# Side-chain swaps in a minibinder against a MarR family regulator

The surface this binder covered was a patch of helices and adjoining loops on a MarR family transcriptional regulator from the Bacteroidota/Chlorobiota group. It mixed nonpolar leucines and methionines with tyrosines and a scattering of charged side chains. The binder, 66 residues long, met it with two helices.

Target sequence: MKTLKPQDILILLKLITYKDATFVIKNISSALKISQSEISESLERCKNSGLIDSTKKKVMRLALEELLVHGIKYVFPVTPGERVRGVPTAHSVSPMKELIVYNNDDIFVWPHPKGTVRGSAITPLYRTVPEVVQSDEELHQLLAIVDCIRLGKRREVELATEELKKRLAYE

Starting binder: LEEIRAYRRRFIRRVREHNRRIDEAGGGAAEARATEALRQWLLENMIPDLKVMARLQELEEEARRQ

The predicted pose of the binder on its target:
């Protein structure tokens, strides 16, 4: 994990949303507001970790699932912070919102000055996440599922894991 | 190939053992120690396991092309 960075997960999940393996680094950079240089470095780290293939076009979904299910909660942990305005995450976003019964006071957000939801602050995997998910519902849902795993107790992690596996189903 | 699957089964068993120790700790300092033990073990073993998972996927896809 010392060679992986939290944004590597964001980038891999964005690649999952492309369905086909066809992408150009410039388009990923524009979509995520991450420099082309950092995208390139991230893909190299992912390759060296087994998370993407040698061509850097095929996400190794079984490896990604393993990292997210068993690793991320402990390697990139998160603790809810102050109540702030932001963009909802975790069980405050579909599909987890419909699967986990939580109090109305258990709202989680990524801080964002133009956010419309108040909740406990969650550090996103990368600083641009609250902005870029507004035009990418599939990515937003994937990141929220991952945040449920990062935040949840045993039962919430199990439910989020089941949903994650459906979203990552490999061919 | 069975060697690769056996490695993954051992990895998962170790994760489950660590999680059991965390659950049995009952909170406080004991839970914190058990959680840190899992974190340290993952720092040493996660990336090797990811490479095994990637290799398994490659082998399964190769078999299907046959």
């Amino acid at each position: 994990m010392k060679t992986l960075k939290p944004q590597d997960i964001l980038i891999l999940l964005k690649l999952i949303t492309y369905k086909d393996a066809t992408f150009v680094i410039k388009n990923i950079s524009s979509a995520l507001k991450i420099s082309q240089s950092e995208i390139s470095e991230s893909l190299e780290r992912c390759k060296n970790s087994g998370l993407i293939d040698s061509t850097k076009k095929k996400v190794m979904r079984l490896a990604l699932e393993e990292l997210l299910v068993h690793g991320i909660k402990y390697v990139f942990p998160v603790t809810p912070g102050e109540r702030v305005r932001g963009v909802p995450t975790a069980h405050s976003v579909s599909p987890m919102k419909e699967l986990i019964v939580y109090n109305n006071d258990d709202i989680f957000v990524w801080p964002h000055p133009k956010g419309t939801v108040r909740g406990s602050a969650i550090t996103p995997l990368y600083r641009t996440v609250p902005e870029v998910v507004q035009s990418d519902e599939e990515l937003h849902q994937l990141l929220a599922i991952v945040d449920c795993i990062r935040l949840g107790k045993r039962r919430e992690v199990e439910l989020a894991t089941e949903e994650l596996k459906k979203r990552l189903a490999y061919e | 190939l069975e060697e690769i699957r056996a490695y993954r089964r051992r990895f998962i068993r170790r994760v489950r053992e660590h999680n059991r120790r965390i659950d049995e700790a009952g909170g406080g300092a004991a839970e914190a120690r058990a959680t840190e033990a899992l974190r340290q073990w993952l720092l040493e073993n996660m990336i090797p396991d990811l490479k095994v998972m990637a290799r398994l996927q490659e082998l399964e896809e190769e078999a299907r092309r046959q």

All structures and binding effects here came from computation, not from measurement. Each design made one swap in the baseline, meaning the best binder up to that point, and only an improvement was carried forward.

Design 1. A54S added a hydroxyl to the binder's Ala54, which sat on the second helix against the target's Gly50 and Met60. The variant was predicted to bind about as tightly as the baseline, so alanine stayed. Serine kept both neighbors and hydrogen-bonded to the backbone of Gly50. The new bond may only have repaid the cost of taking a hydroxyl out of water.

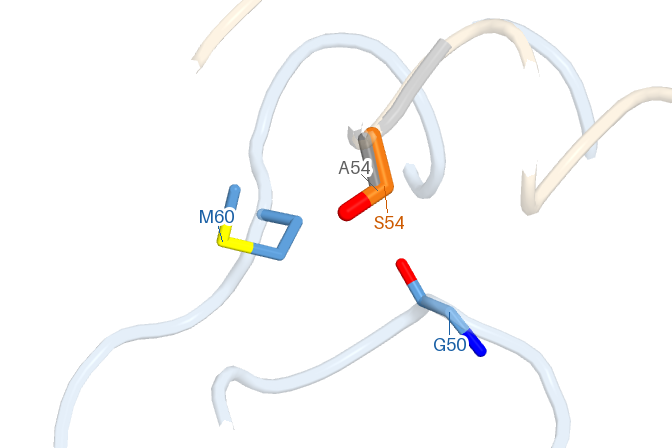
A54S beside the target's Gly50 and Met60, with the old side chain in gray, the new one in orange and target residues in blue. Here and below, any dashes link polar atoms that lie close in one sampled model; only those that persist from model to model count as bonds in the text.

Design 2. A54L put a larger, branched side chain at the same spot next to the target's Gly50 and Met60. In the model, this made for a far worse binder. It could no longer be placed reliably on the target. Since serine had been tolerated, the likely trouble was size, with too little room for leucine so near the target's backbone.

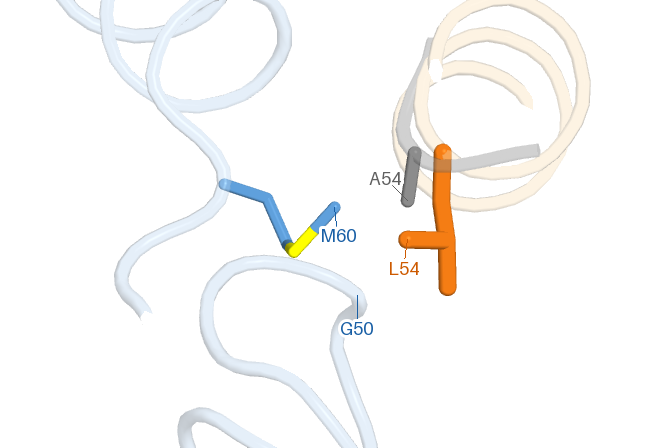
A54L with the target's Gly50 and Met60.

Design 3. I47N exchanged the second helix's Ile47, which rested against the target's Ser49, for a polar amide. With asparagine installed, the binder was predicted to be much inferior. No dependable bound arrangement emerged. The spot may be sheltered from water, which would suit a hydrocarbon and leave an amide short of hydrogen-bond partners.

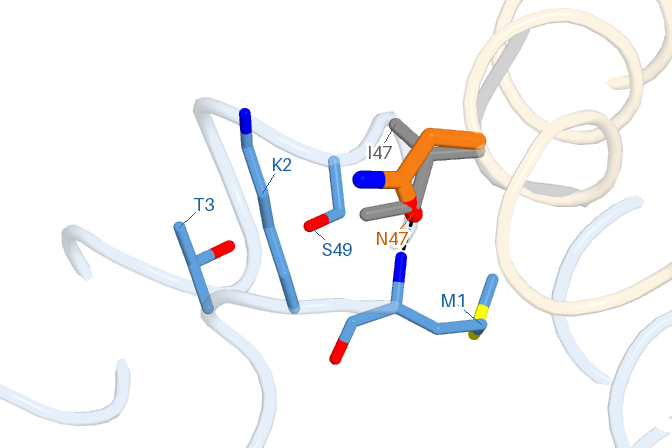
I47N with the target's Met1, Lys2, Thr3 and Ser49.

Design 4. E61G removed the side chain of the binder's Glu61, which formed a salt bridge from late in the second helix to the target's Lys58. With this swap applied, binding was expected to weaken. Glycine made no lasting contact. Both the missing charge pair and glycine's tendency to loosen helices could have contributed.

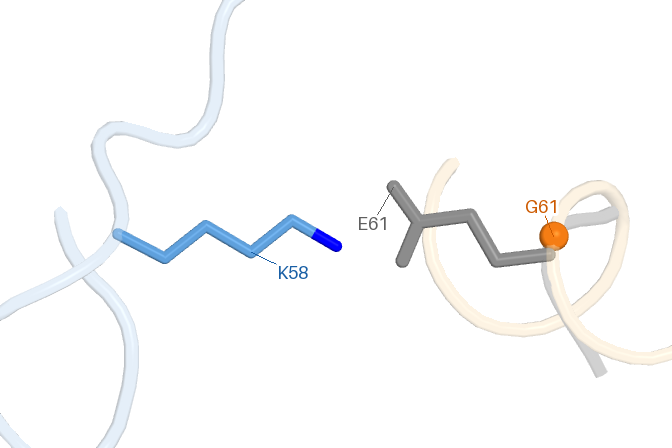
E61G with the target's Lys58.

Design 5. I47A trimmed the binder's Ile47, the neighbor of the target's Ser49, to a methyl group. The variant was computed to bind less tightly than the baseline. Alanine lost steady touch with the target, and the binder's Met46 and Lys51 came away from the target's Glu66 and Ser49, respectively. Together with I47N, this suggested that the position needed nonpolar bulk.

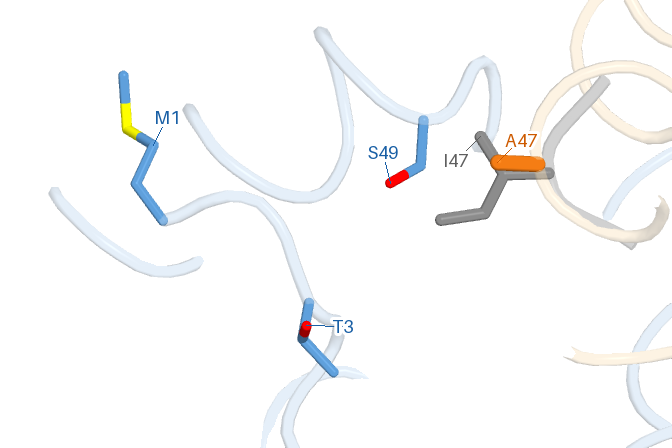
I47A with the target's Met1, Thr3 and Ser49.

Design 6. M53F placed an aromatic ring on the second helix where Met53 lay against the target's Leu62, Ala63 and Glu66. Against this target, the swap made for a far worse predicted binder. Phenylalanine kept the same neighbors, but contacts shifted elsewhere. The binder's Asp49 and Leu50 eased away from the target's Glu66, while its Phe11 and Glu58 settled against the target's His70 and Met60. Perhaps the rigid ring disturbed a fit that flexible methionine allowed.

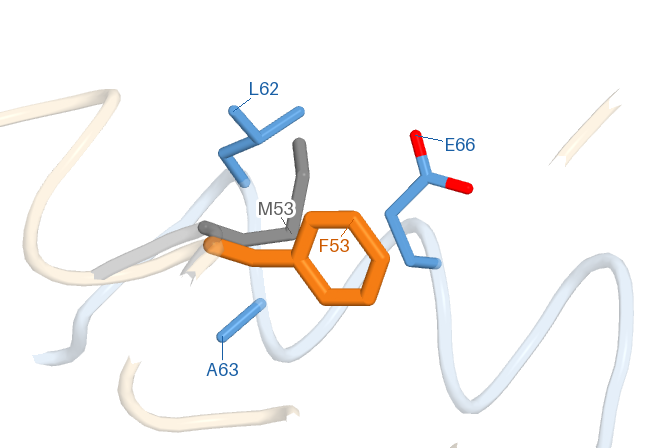
M53F with the target's Leu62, Ala63 and Glu66.

Design 7. Q57I replaced Gln57, a second-helix residue that leaned on the target's Met60 and hydrogen-bonded to the backbone of its Arg61 and Leu62. With isoleucine in place, the modelled binder proved far inferior. Its position on the target became uncertain. An isoleucine side chain cannot form hydrogen bonds, so the swap probably removed an anchor.

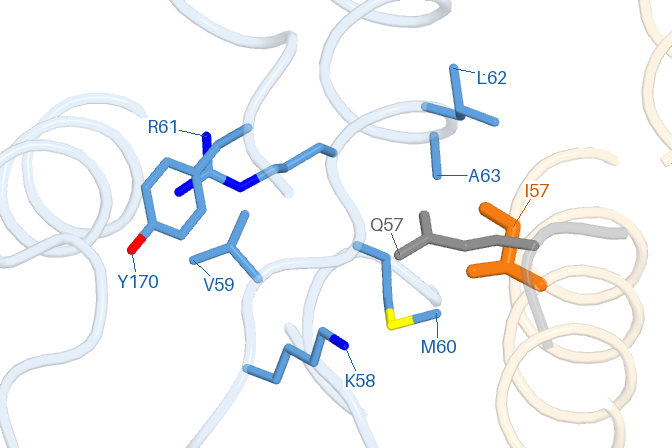
Q57I with nearby target residues, including Met60, Arg61 and Leu62.

Design 8. L50G stripped the side chain from the second helix's Leu50, which nestled among the target's Leu51, Ala63, Glu66 and Leu67. The hold on the target was predicted to weaken sharply. The model found no convincing way to seat this variant. Glycine presumably left a hole in a largely nonpolar contact, and may have destabilized the helix too.

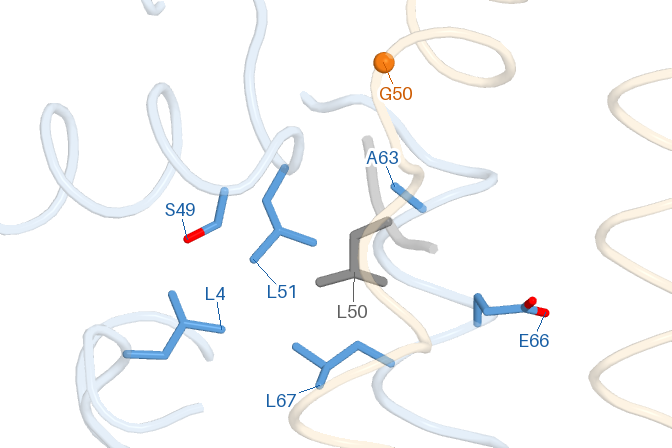
L50G laid onto the earlier design's pose, with target residues including Leu51, Ala63, Glu66 and Leu67.

Design 9. K51Y put tyrosine in place of the second helix's Lys51, which touched the target's Ser49. This variant was predicted to bind less tightly than the baseline. Tyrosine retained that contact, reached the target's Gly50 and hydrogen-bonded to the backbone of its Asn48, while the binder's Met46 lost touch with the target's Glu66. The local gains may have come at a cost to the wider fit.

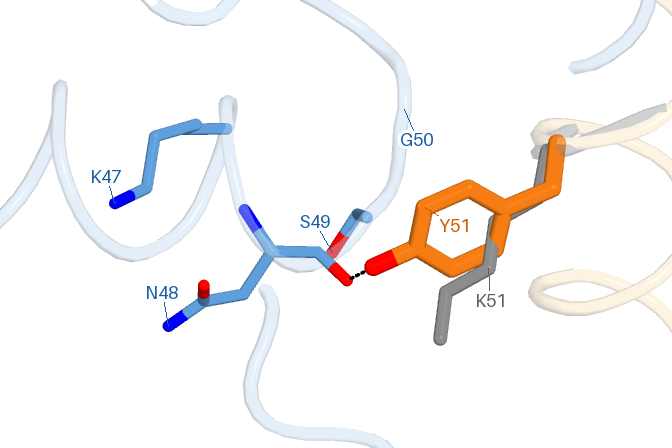
K51Y with the target's Lys47, Asn48, Ser49 and Gly50.

Design 10. Q57W introduced tryptophan where the binder's Gln57 met the target's Met60 and bonded to the backbone of Arg61 and Leu62. By the computation, it made for a much worse binder. No trustworthy placement was found. As with isoleucine, hydrophobic bulk seemed a poor substitute for a slim amide that can both donate and accept hydrogen bonds.

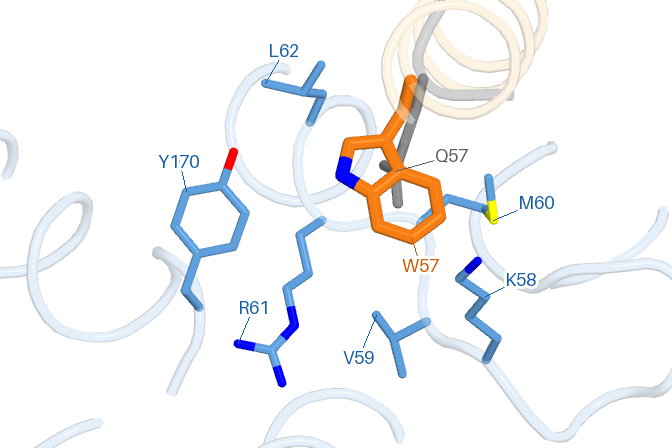
Q57W with nearby target residues, including Met60, Arg61 and Leu62.

Design 11. I22M gave the first helix an unbranched side chain in place of Ile22, which only grazed the target's Tyr74. With methionine installed, the binder was expected to be inferior. The new residue had no steady partner on the target, and the binder's Met46 shifted from the target's Glu66 to its Gly71. The effect may have been indirect, through the packing of the binder's own helices.

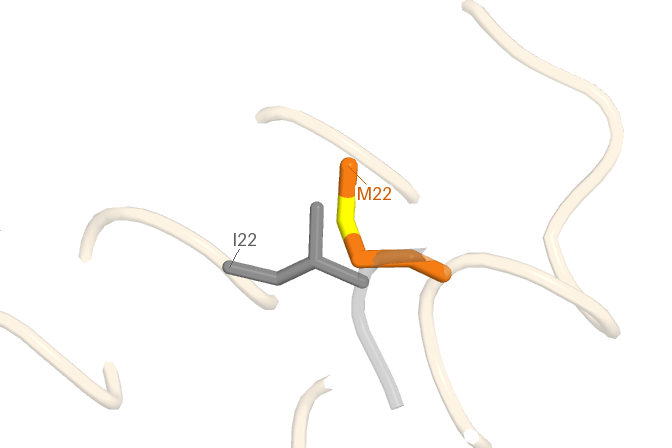
I22M with the old binder laid onto the new pose and no target residue close enough to draw.

Design 12. R39M removed the charge of Arg39, which lay on the second helix against the target's Tyr74. When it was applied, the modelled binding weakened. Methionine still touched Tyr74. Elsewhere, the binder's Arg8 gained a salt bridge to the target's Glu65, its Met46 moved from the target's Glu66 to His70, and its Ile12 left that histidine. Arginine's polar tip apparently offered something that packing alone did not.

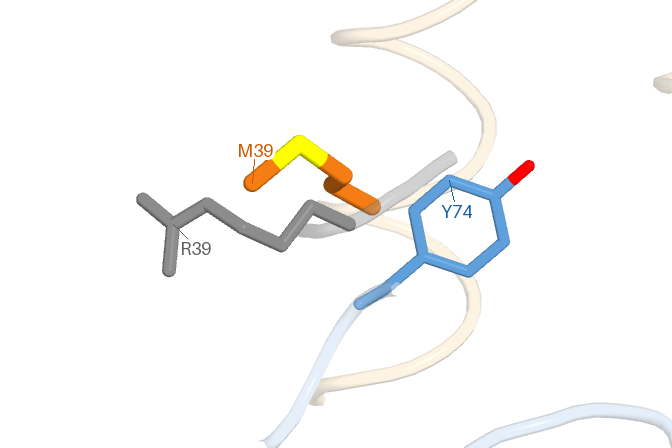
R39M with the target's Tyr74.

Design 13. L50K brought a positive charge to the binder's Leu50 site, amid the target's Leu51, Ala63, Glu66 and Leu67. The variant was predicted to bind far less tightly than the baseline. Its bound position was left unresolved. Even with a glutamate nearby, burying a charge was probably too costly. Like glycine, lysine pointed to a need for nonpolar filling here.

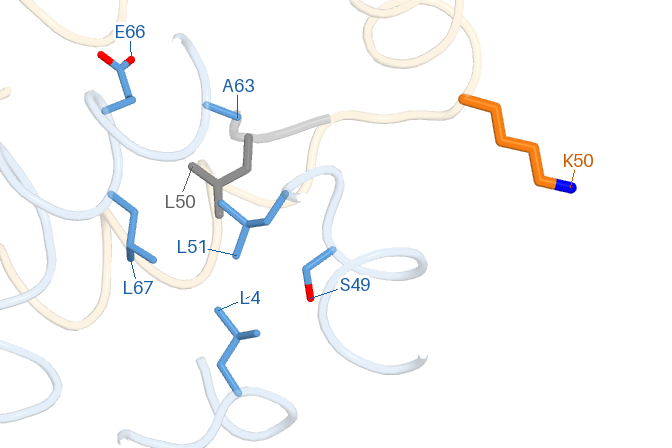
L50K laid onto the earlier design's pose, with target residues including Leu51, Ala63, Glu66 and Leu67.

Design 14. E58Q neutralized the second helix's Glu58, which just brushed the target's Met60. It made for an essentially unchanged binder in the prediction and was not kept. Glutamine touched Met60 just as lightly, and a backbone hydrogen bond appeared between the binder's Leu43 and the target's Met1. The charge at this edge seemed to matter little.

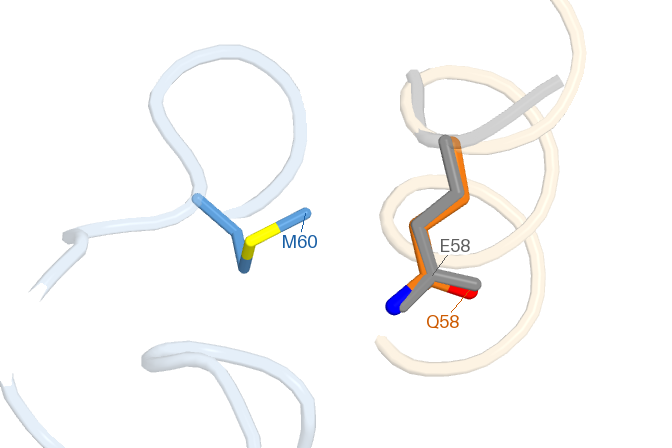
E58Q with the target's Met60.

Design 15. D23N turned the first helix's Asp23, salt-bridged to the target's Arg154, into a neutral amide. With asparagine there, the binder was computed to be about equivalent, and the baseline stood. The bridge disappeared and no stable contact replaced it. It had probably been worth little, as is common for charge pairs exposed to water.

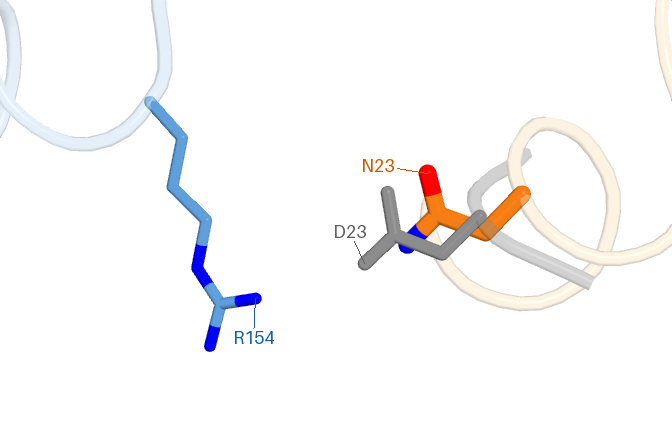
D23N with the target's Arg154.

Design 16. L1M changed the binder's first residue, Leu1, which sat in a loop with no lasting target contact. With the swap applied, binding was predicted to strengthen, and this design became the baseline. Methionine made no steady contact either, so the interface did not explain the gain.

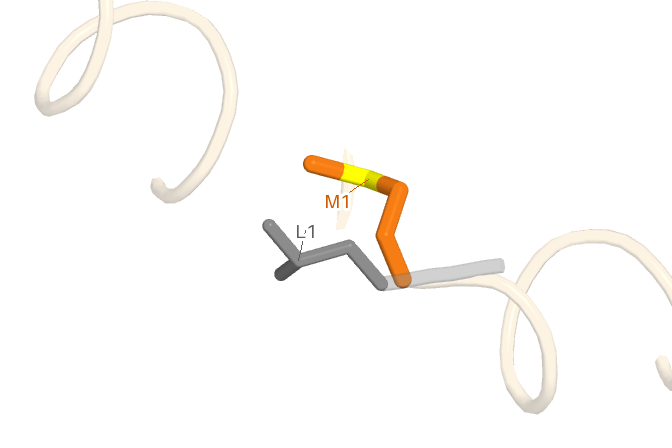
L1M, with no target residue near enough to draw.

Design 17. I22V, made on the baseline carrying L1M, shortened the binder's Ile22 by one carbon where it skimmed the target's Tyr74. The variant was expected to bind far less tightly. Valine had no stable target contact. The binder's Phe11 replaced its Met46 against the target's Glu66, and its Leu56 reached the target's Leu62. With methionine also unfavorable, isoleucine's particular shape may have helped to align the binder's helices.

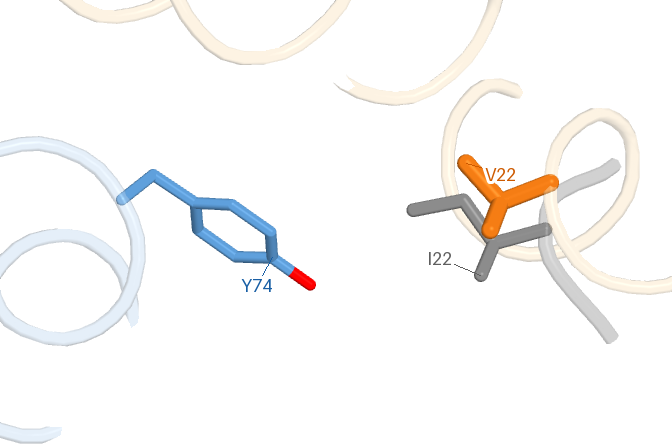
I22V with the target's Tyr74.

Design 18. N19K put a long, charged side chain on the first helix where Asn19 hydrogen-bonded to the target's Tyr74. Against the target, this made for a better predicted binder, and it joined L1M in the baseline. Lysine gave up the hydrogen bond and lay against the tyrosine. Its hydrocarbon stem may have covered the ring usefully while its charge stayed in water.

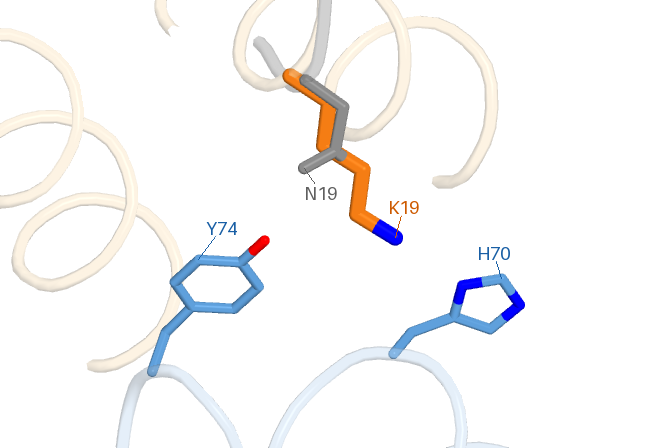
N19K with the target's His70 and Tyr74.

Design 19. D49Y substituted tyrosine for the second helix's Asp49, which touched the target's Glu66, another acidic residue. With tyrosine installed, the modelled binder proved superior and became the baseline. Tyr49 rested against Glu66 and hydrogen-bonded to it. The binder's Leu42 and Leu56 gained contact with the target's Val75 and Leu62, while its Met46 moved from Glu66 to the target's His70. Trading charge repulsion for a hydrogen bond was the likely benefit.

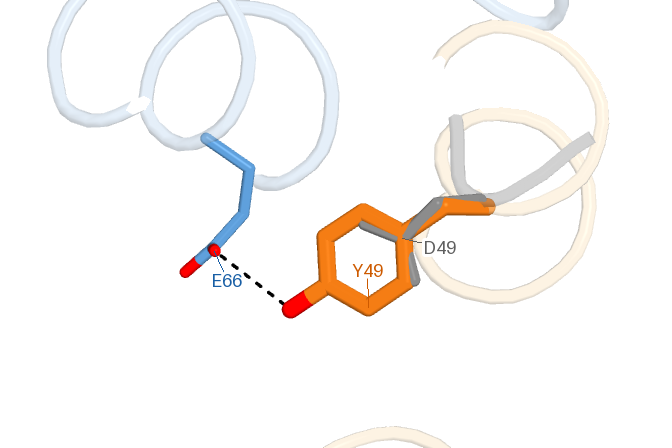
D49Y with the target's Glu66.

The best design overall carried L1M, N19K and D49Y. It was predicted to bind far better than the starting binder, and its interface was modelled with confidence.

Final binder: MEEIRAYRRRFIRRVREHKRRIDEAGGGAAEARATEALRQWLLENMIPYLKVMARLQELEEEARRQ

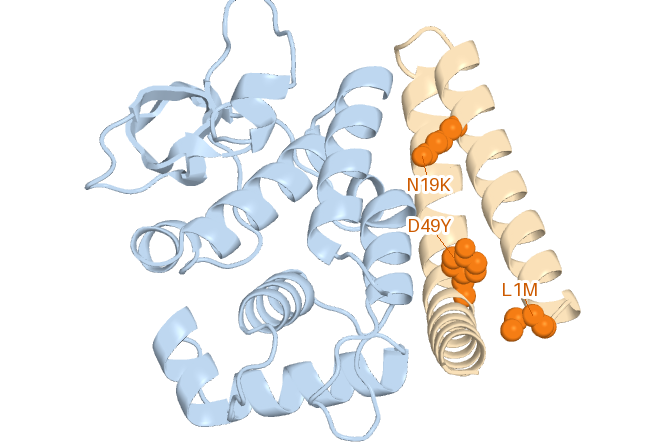
The final complex, with the target in pale blue, the binder in pale orange and the side chains that differ from the start as orange spheres.

The predictions favored a binder whose second helix fitted closely against the target. That meant nonpolar bulk at binder position 47, by the target's Met1, Leu4 and Ser49, and leucine at position 50, among the target's Leu51, Ala63 and Leu67. Flexible methionine was preferred to phenylalanine at binder position 53, a small residue was needed at 54, and glutamine at 57 supplied hydrogen bonds to the target's backbone.

Around that center, the predictions favored a neutral hydrogen-bond donor, tyrosine, at binder position 49 opposite the target's Glu66. They also favored the binder's Lys19 and Arg39 against the target's Tyr74, and its Glu61 opposite the target's Lys58. The binder's Ile22 and Met1 were preferred despite little or no contact, while the charges on its Asp23 and Glu58 appeared dispensable.

The changes to avoid in the binder, by these predictions, were a hole or a charge at 50, a small or polar residue at 47, bulk at 54, aromatic rings at 51 and 53, and hydrophobic replacements at 57. An acid facing the target's Glu66 was also best replaced.